Fitting a minibinder to a bacterial antitoxin

A lysine stands out from a short helix on this bacterial antitoxin, a positive charge next to a stretch of leucine, valine and methionine side chains. That mixed surface is the site for a 94-residue helical minibinder. All structures and binding outcomes here are computer predictions, with nothing measured at the bench.

The target's sequence: MRFVTVTELKQRATQIVSQIQASGEEIVITKNGKPVVLMRNVHEKEIVLMASMESKQGHGPFNRQGG

The starting binder's sequence: SSAAERARRYLKFLKAILDALEKDDPRLAEILDKARELILNPDADVDVEVEDEFDEEDEKIIENNADALASILPGVLASLTMSARRYVAAKRAQ

The binder's first helix lies against that lysine, the target's Lys10. Its second reaches toward the target's far end, and its third runs from the target's Thr14 across the strand holding Val37 to Arg40. Each round alters the working design, meaning the best one so far.

The opening round changes leucine 73 to alanine, and predicted affinity stays about the same. The binder's Leu73 rests on the target's Val17, and alanine loses that contact. The binder's Leu11 now meets Val17, which may compensate. The working design is unchanged.

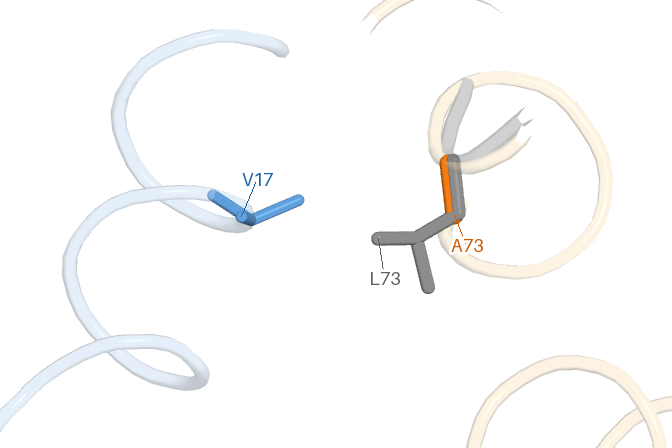
Leucine 73 to alanine near Val17, with the old side chain gray, the new one orange and target residues blue. Each close-up shows one of several predicted models, with close polar atoms joined by dashes; the description keeps to bonds found in a majority of the models.

Next is lysine 15 to glycine, which would seem to leave predicted affinity far lower. The first helix loses its contact with the target's Ala13, and its Glu22 stops packing against the target's Thr7. Glycine also makes helices floppier, so the damage may extend beyond one missing side chain. Lysine stays.

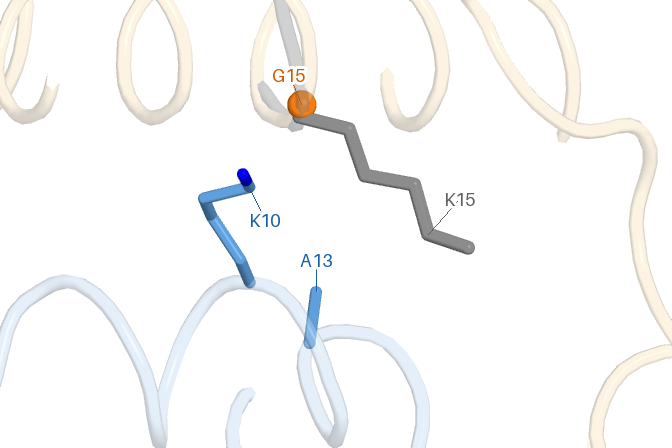
Lysine 15 to glycine, with the target's Lys10 and Ala13.

Changing aspartate 19 to asparagine is predicted to preserve affinity. A salt bridge to the target's Lys10 becomes a hydrogen bond. With the binder's Glu22 also pairing with that lysine, a second negative charge may add little. The working design keeps aspartate.

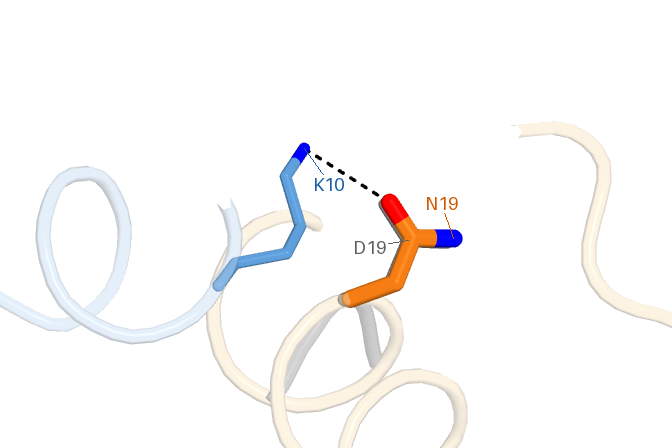
Aspartate 19 to asparagine beside the target's Lys10.

Four changes come together: leucine 21 to isoleucine, glycine 75 to serine, serine 79 to leucine and tyrosine 87 to histidine. Modelled affinity falls. Leu79 lies against the target's Met39, Arg40 and Met50, but serine's hydrogen bonds to the target's backbone are gone. Ser75 gains packing, Ile21 trades the target's Val37 for Val6, and His87 only grazes its Val36. Greasy contact may be a poor exchange for hydrogen bonds here, though no single change can be blamed. None is kept.

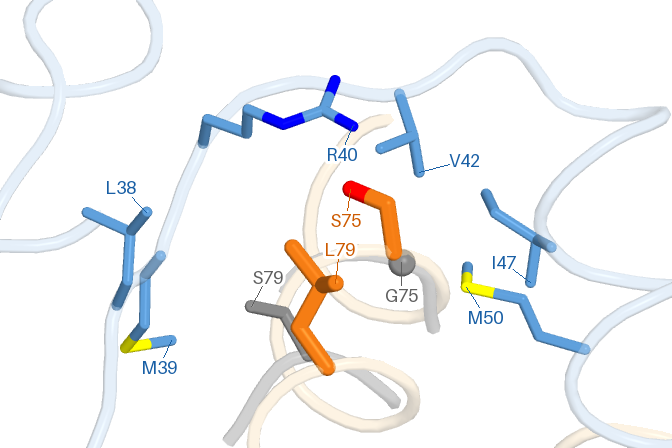
Serine 79 to leucine and glycine 75 to serine, with the target's Leu38, Met39, Arg40, Val42, Ile47 and Met50.

It would seem that serine 83 to alanine lowers predicted affinity. Serine touches the target's Val37 and Leu38 and hydrogen bonds to the Leu38 backbone, while alanine keeps only Val37. Those losses are the visible difference, though they need not be the cause. The change is dropped.

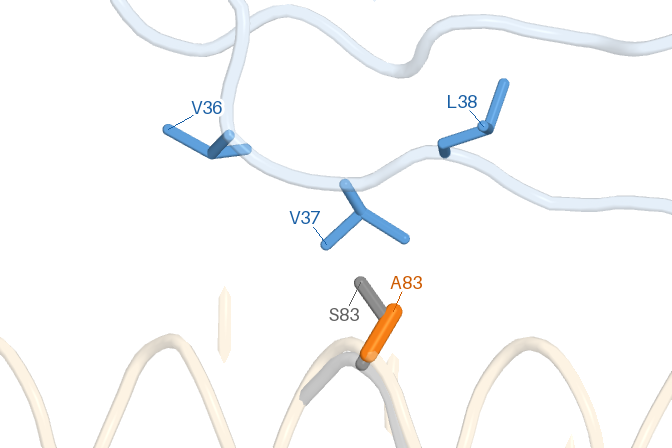
Serine 83 to alanine against the target's Val36, Val37 and Leu38.

Arginine 36 to leucine is predicted to enhance affinity. On the second helix, arginine hydrogen bonds to the target's Ser55. Leucine instead settles against its Ala51 and Glu54, and the binder's Met82 also reaches Ala51. A compact hydrophobic side chain probably seats this part of the target better than a long charged one. Leu36 enters the working design.

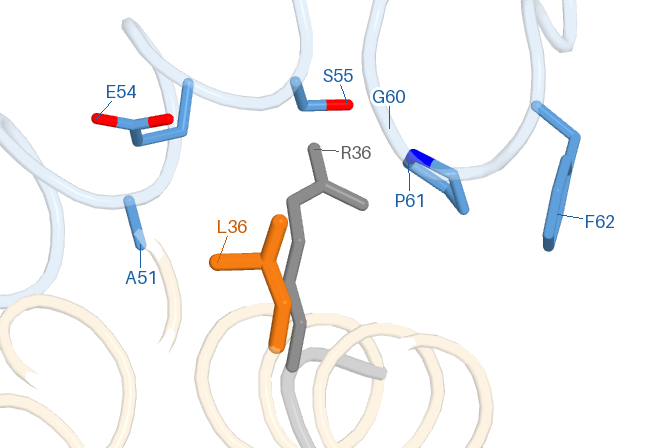
Arginine 36 to leucine, with the target's Ala51, Glu54, Ser55, Gly60, Pro61 and Phe62.

The next round combines isoleucine 39 to glutamine, leucine 69 to valine, leucine 73 to methionine and leucine 80 to phenylalanine. Computed affinity is much lower. The shorter Val69 hardly reaches the target's Val17 and Ser18, and Gln39 only brushes its Ile47. Met73 and Phe80 keep their predecessors' partners, but the binder's Leu21 leaves the target's Val37. The fit may be disturbed in several places, and all four are discarded.

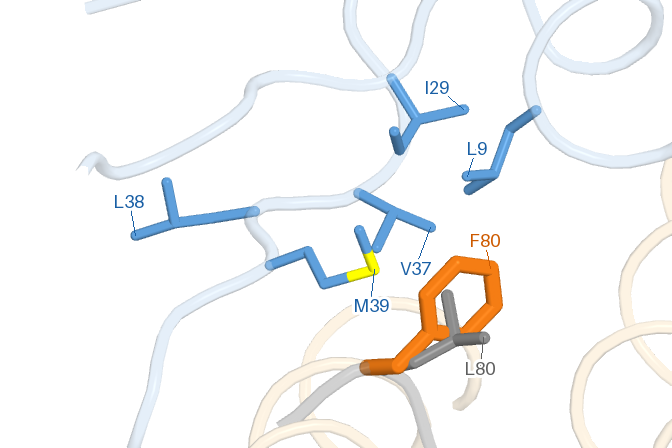
Leucine 80 to phenylalanine among the target's Leu9, Ile29, Val37, Leu38 and Met39.

Aspartate 24 to alanine, isoleucine 61 to tyrosine, isoleucine 72 to asparagine and leucine 80 to tyrosine together leave predicted affinity far lower. No reliable bound arrangement emerges, so there are no new contacts to read. The original residues supply a salt bridge to the target's Lys31 and packing on its Thr14, Ile20 and Met39, any of which could matter. They all stay.

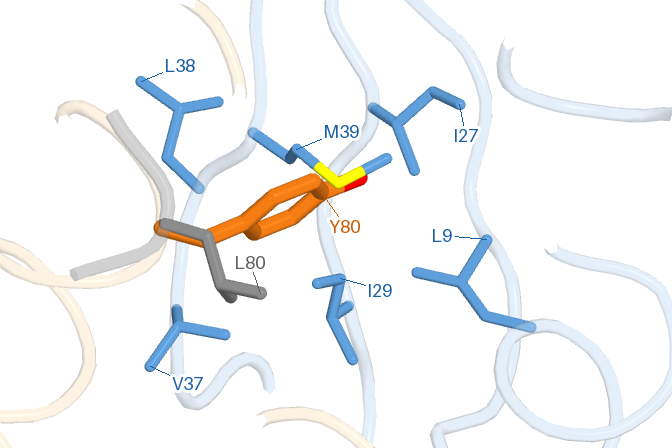
Leucine 80 to tyrosine, laid onto the earlier design's pose, with the target's Leu9, Ile27, Ile29, Val37, Leu38 and Met39.

Asparagine 65 to methionine, proline 74 to histidine, serine 79 to proline and serine 83 to threonine are jointly predicted to reduce affinity sharply. Met65 and His74 gain packing on the target's Ser18 and Ile47, and Thr83 preserves the hydrogen bond to its Leu38. Pro79, however, loses the bond to the target's Arg40 backbone and could kink the third helix. That makes it a plausible suspect, but an unproven one. Nothing carries forward.

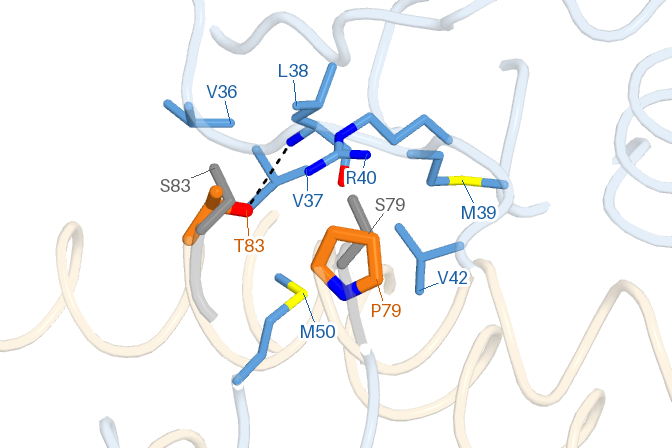
Serine 79 to proline and serine 83 to threonine, with the target's Val36 through Arg40, Val42 and Met50.

Then come aspartate 67 to glutamate, leucine 73 to alanine, proline 74 to arginine and alanine 78 to phenylalanine. Modelled affinity is higher. Where Ala78 meets only the target's Ile47, the phenylalanine ring spans Val42, Ile47 and Met50. Arg74 also leans on Ile47, and removing proline may steady the helix. Glu67 has no lasting target contact, and the alanine at 73 made little difference alone. Better coverage of this hydrophobic patch is a reasonable reading, although the credit belongs to the group. All four join the working design.

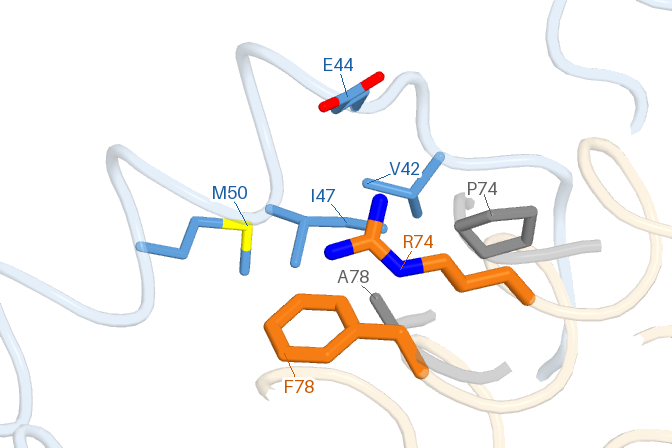
Alanine 78 to phenylalanine and proline 74 to arginine, with the target's Val42, Glu44, Ile47 and Met50.

Isoleucine 72 to alanine would seem to weaken predicted binding. Isoleucine reaches the target's Val17, whereas alanine touches only its Gln21. A methyl group is probably too small to cover this side of the target's helix, and isoleucine is retained.

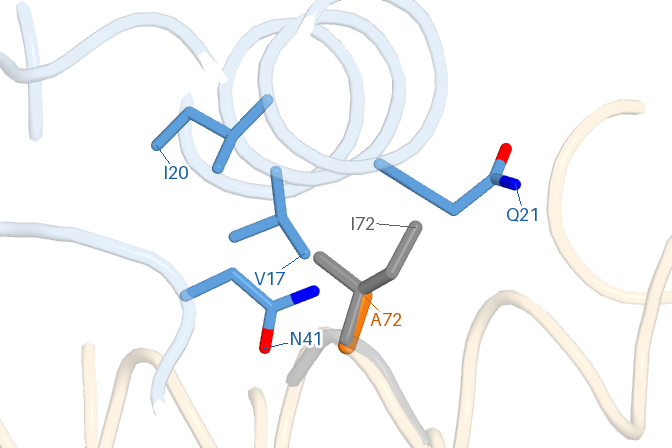
Isoleucine 72 to alanine, with the target's Val17, Ile20, Gln21 and Asn41.

Leucine 11 to lysine is predicted to reduce affinity greatly, and the complex no longer has a dependable pose. Leucine sits on the target's Thr14 and Val17, so lysine likely forces a charge into a spot suited to hydrocarbon. Leucine remains.

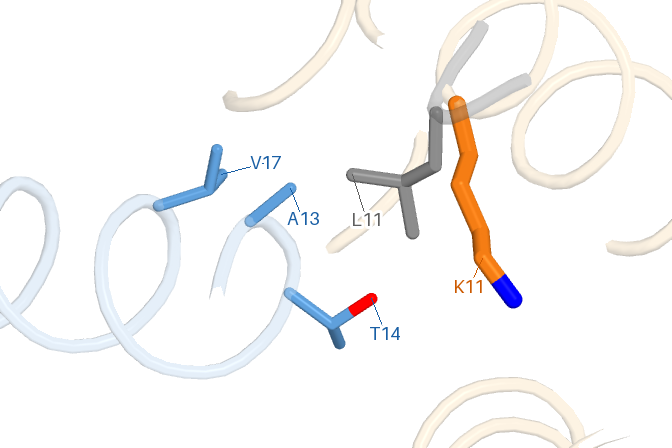
Leucine 11 to lysine near the target's Ala13, Thr14 and Val17.

Another round joins lysine 60 to glutamate, arginine 74 to proline, phenylalanine 78 to alanine and threonine 81 to arginine. Computed affinity is far lower. Pro74 and Ala78 only skim the target's Ile47, and the contact with its Val42 disappears. Arg81 gains a salt bridge to the target's Glu54, while Glu60 has no steady partner. This supports the value of covering the patch, without separating positions 74 and 78 or clearing the other two. The set is left behind.

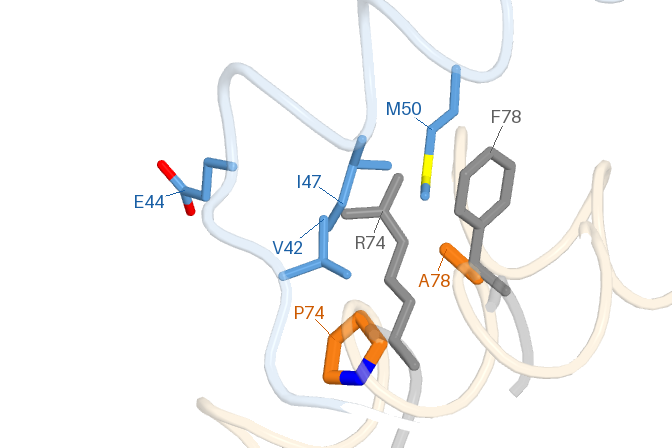
Phenylalanine 78 to alanine and arginine 74 to proline, with the target's Val42, Glu44, Ile47 and Met50.

It would seem that leucine 80 to glutamate leaves modelled affinity lower. Both side chains touch the target's Val37 and Met39, but those hydrophobic neighbors offer a carboxylate nothing to replace the water it sheds. That probably explains why the same contacts are worth less. Leucine is kept.

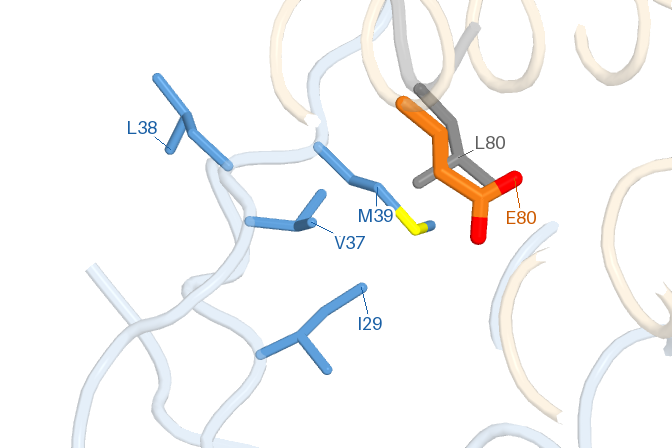
Leucine 80 to glutamate, with the target's Ile29, Val37, Leu38 and Met39.

Glutamate 37 to alanine is predicted to leave affinity about where it is. Neither side chain makes sustained contact with the target from this second-helix position, so there is apparently little to gain or lose. The working design stands.

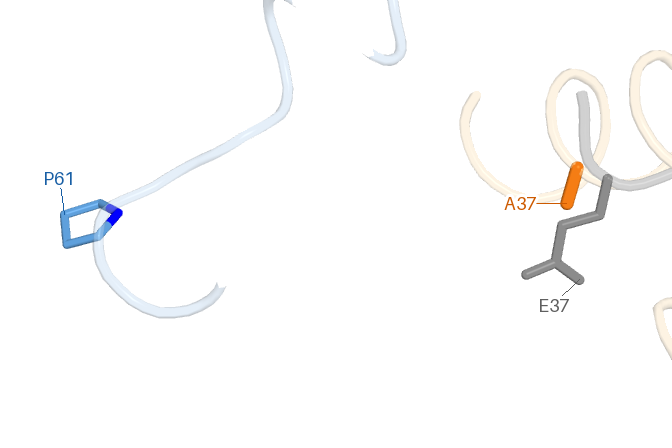
Glutamate 37 to alanine, with the target's Pro61.

With serine 83 to glycine, computed affinity rises. Glycine gives up the hydrogen bond to the target's Leu38 and only brushes its Val36 and Val37, while the binder's Ile72 shifts from the target's Val17 to Ile20 and Asn41. The contacts do not explain the gain. Alanine lost the same bond and fared worse in an earlier design, so perhaps having no side chain lets the helix settle differently. Gly83 is carried forward.

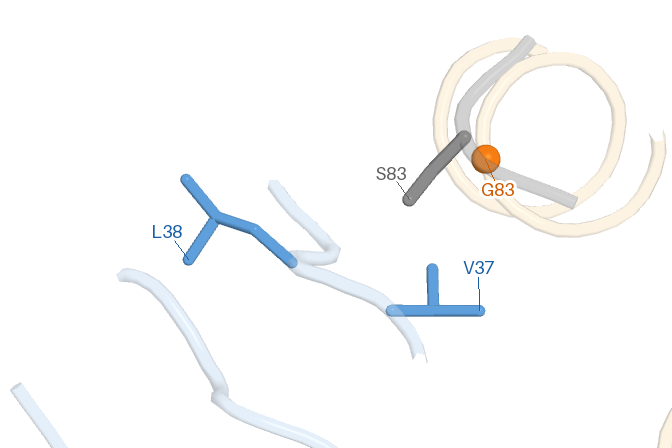
Serine 83 to glycine beside the target's Val37 and Leu38.

Isoleucine 62 to leucine would seem to leave predicted affinity much the same. Leucine loses touch with the target's Thr14, but the binder's Ile72 regains the target's Val17, possibly balancing the loss. Isoleucine stays.

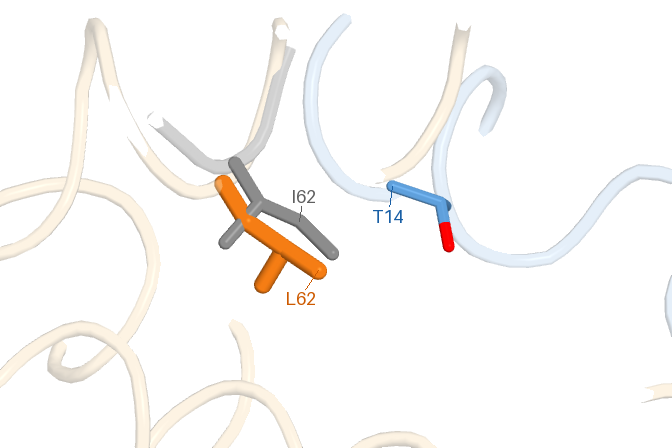
Isoleucine 62 to leucine near the target's Thr14.

Aspartate 19 to lysine, leucine 36 to methionine, aspartate 58 to serine and isoleucine 72 to phenylalanine are together predicted to preserve affinity. Lys19 forfeits the salt bridge to the target's Lys10, and Met36 loses the target's Pro61 and Phe62, which Leu36 touches by this stage. Ser58 still meets the target's Thr14, and Phe72 adds its Val17 to isoleucine's partners. Gains and losses may cancel, and none of these is adopted.

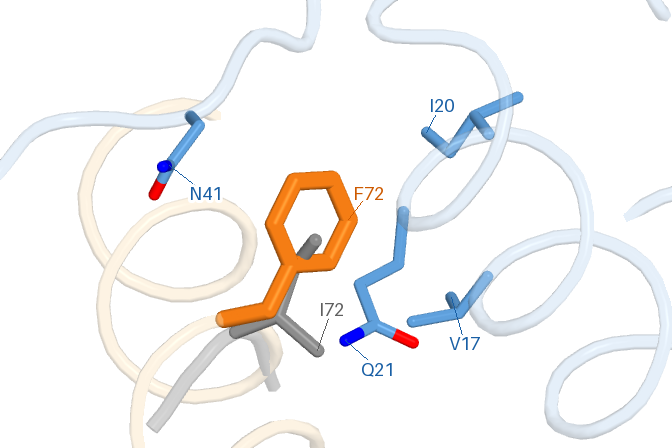
Isoleucine 72 to phenylalanine, with the target's Val17, Ile20, Gln21 and Asn41.

The best design overall therefore carries Leu36, Glu67, Ala73, Arg74, Phe78 and Gly83. It is predicted to bind far better than the starting binder, with a confidently modelled interface.

Its sequence: SSAAERARRYLKFLKAILDALEKDDPRLAEILDKALELILNPDADVDVEVEDEFDEEDEKIIENNAEALASIARGVLFSLTMGARRYVAAKRAQ

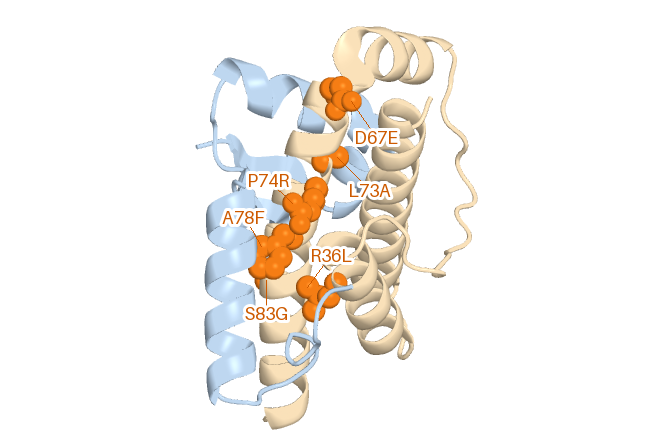
The final complex, with the target pale blue, the binder pale orange and side chains that differ from the start as orange spheres.

For this target, the predictions favor hydrophobic side chains at several binder positions: leucine at 11 against the target's Thr14 and Val17, a large residue at 72 by its Ile20 and Gln21, leucine at 80 on its Val37 and Met39, and leucine at 36 near its Pro61 and Phe62. They also favor Phe78 with Arg74 over the target's Val42, Ile47 and Met50 patch, although those two were only tested in groups.

Among the binder's polar residues, the predictions favor keeping Lys15 against the target's Ala13 and, more tentatively, Ser79 bonded to its Arg40 backbone. The binder's Glu22 and Asp24 pair with the target's Lys10 and Lys31, while the charge at binder position 19 appears optional. At 83, glycine comes out ahead of serine, and alanine behind it. The things to avoid are lysine at 11, glutamate at 80, glycine at 15, alanine at 72 and, probably, proline at 74 or 79.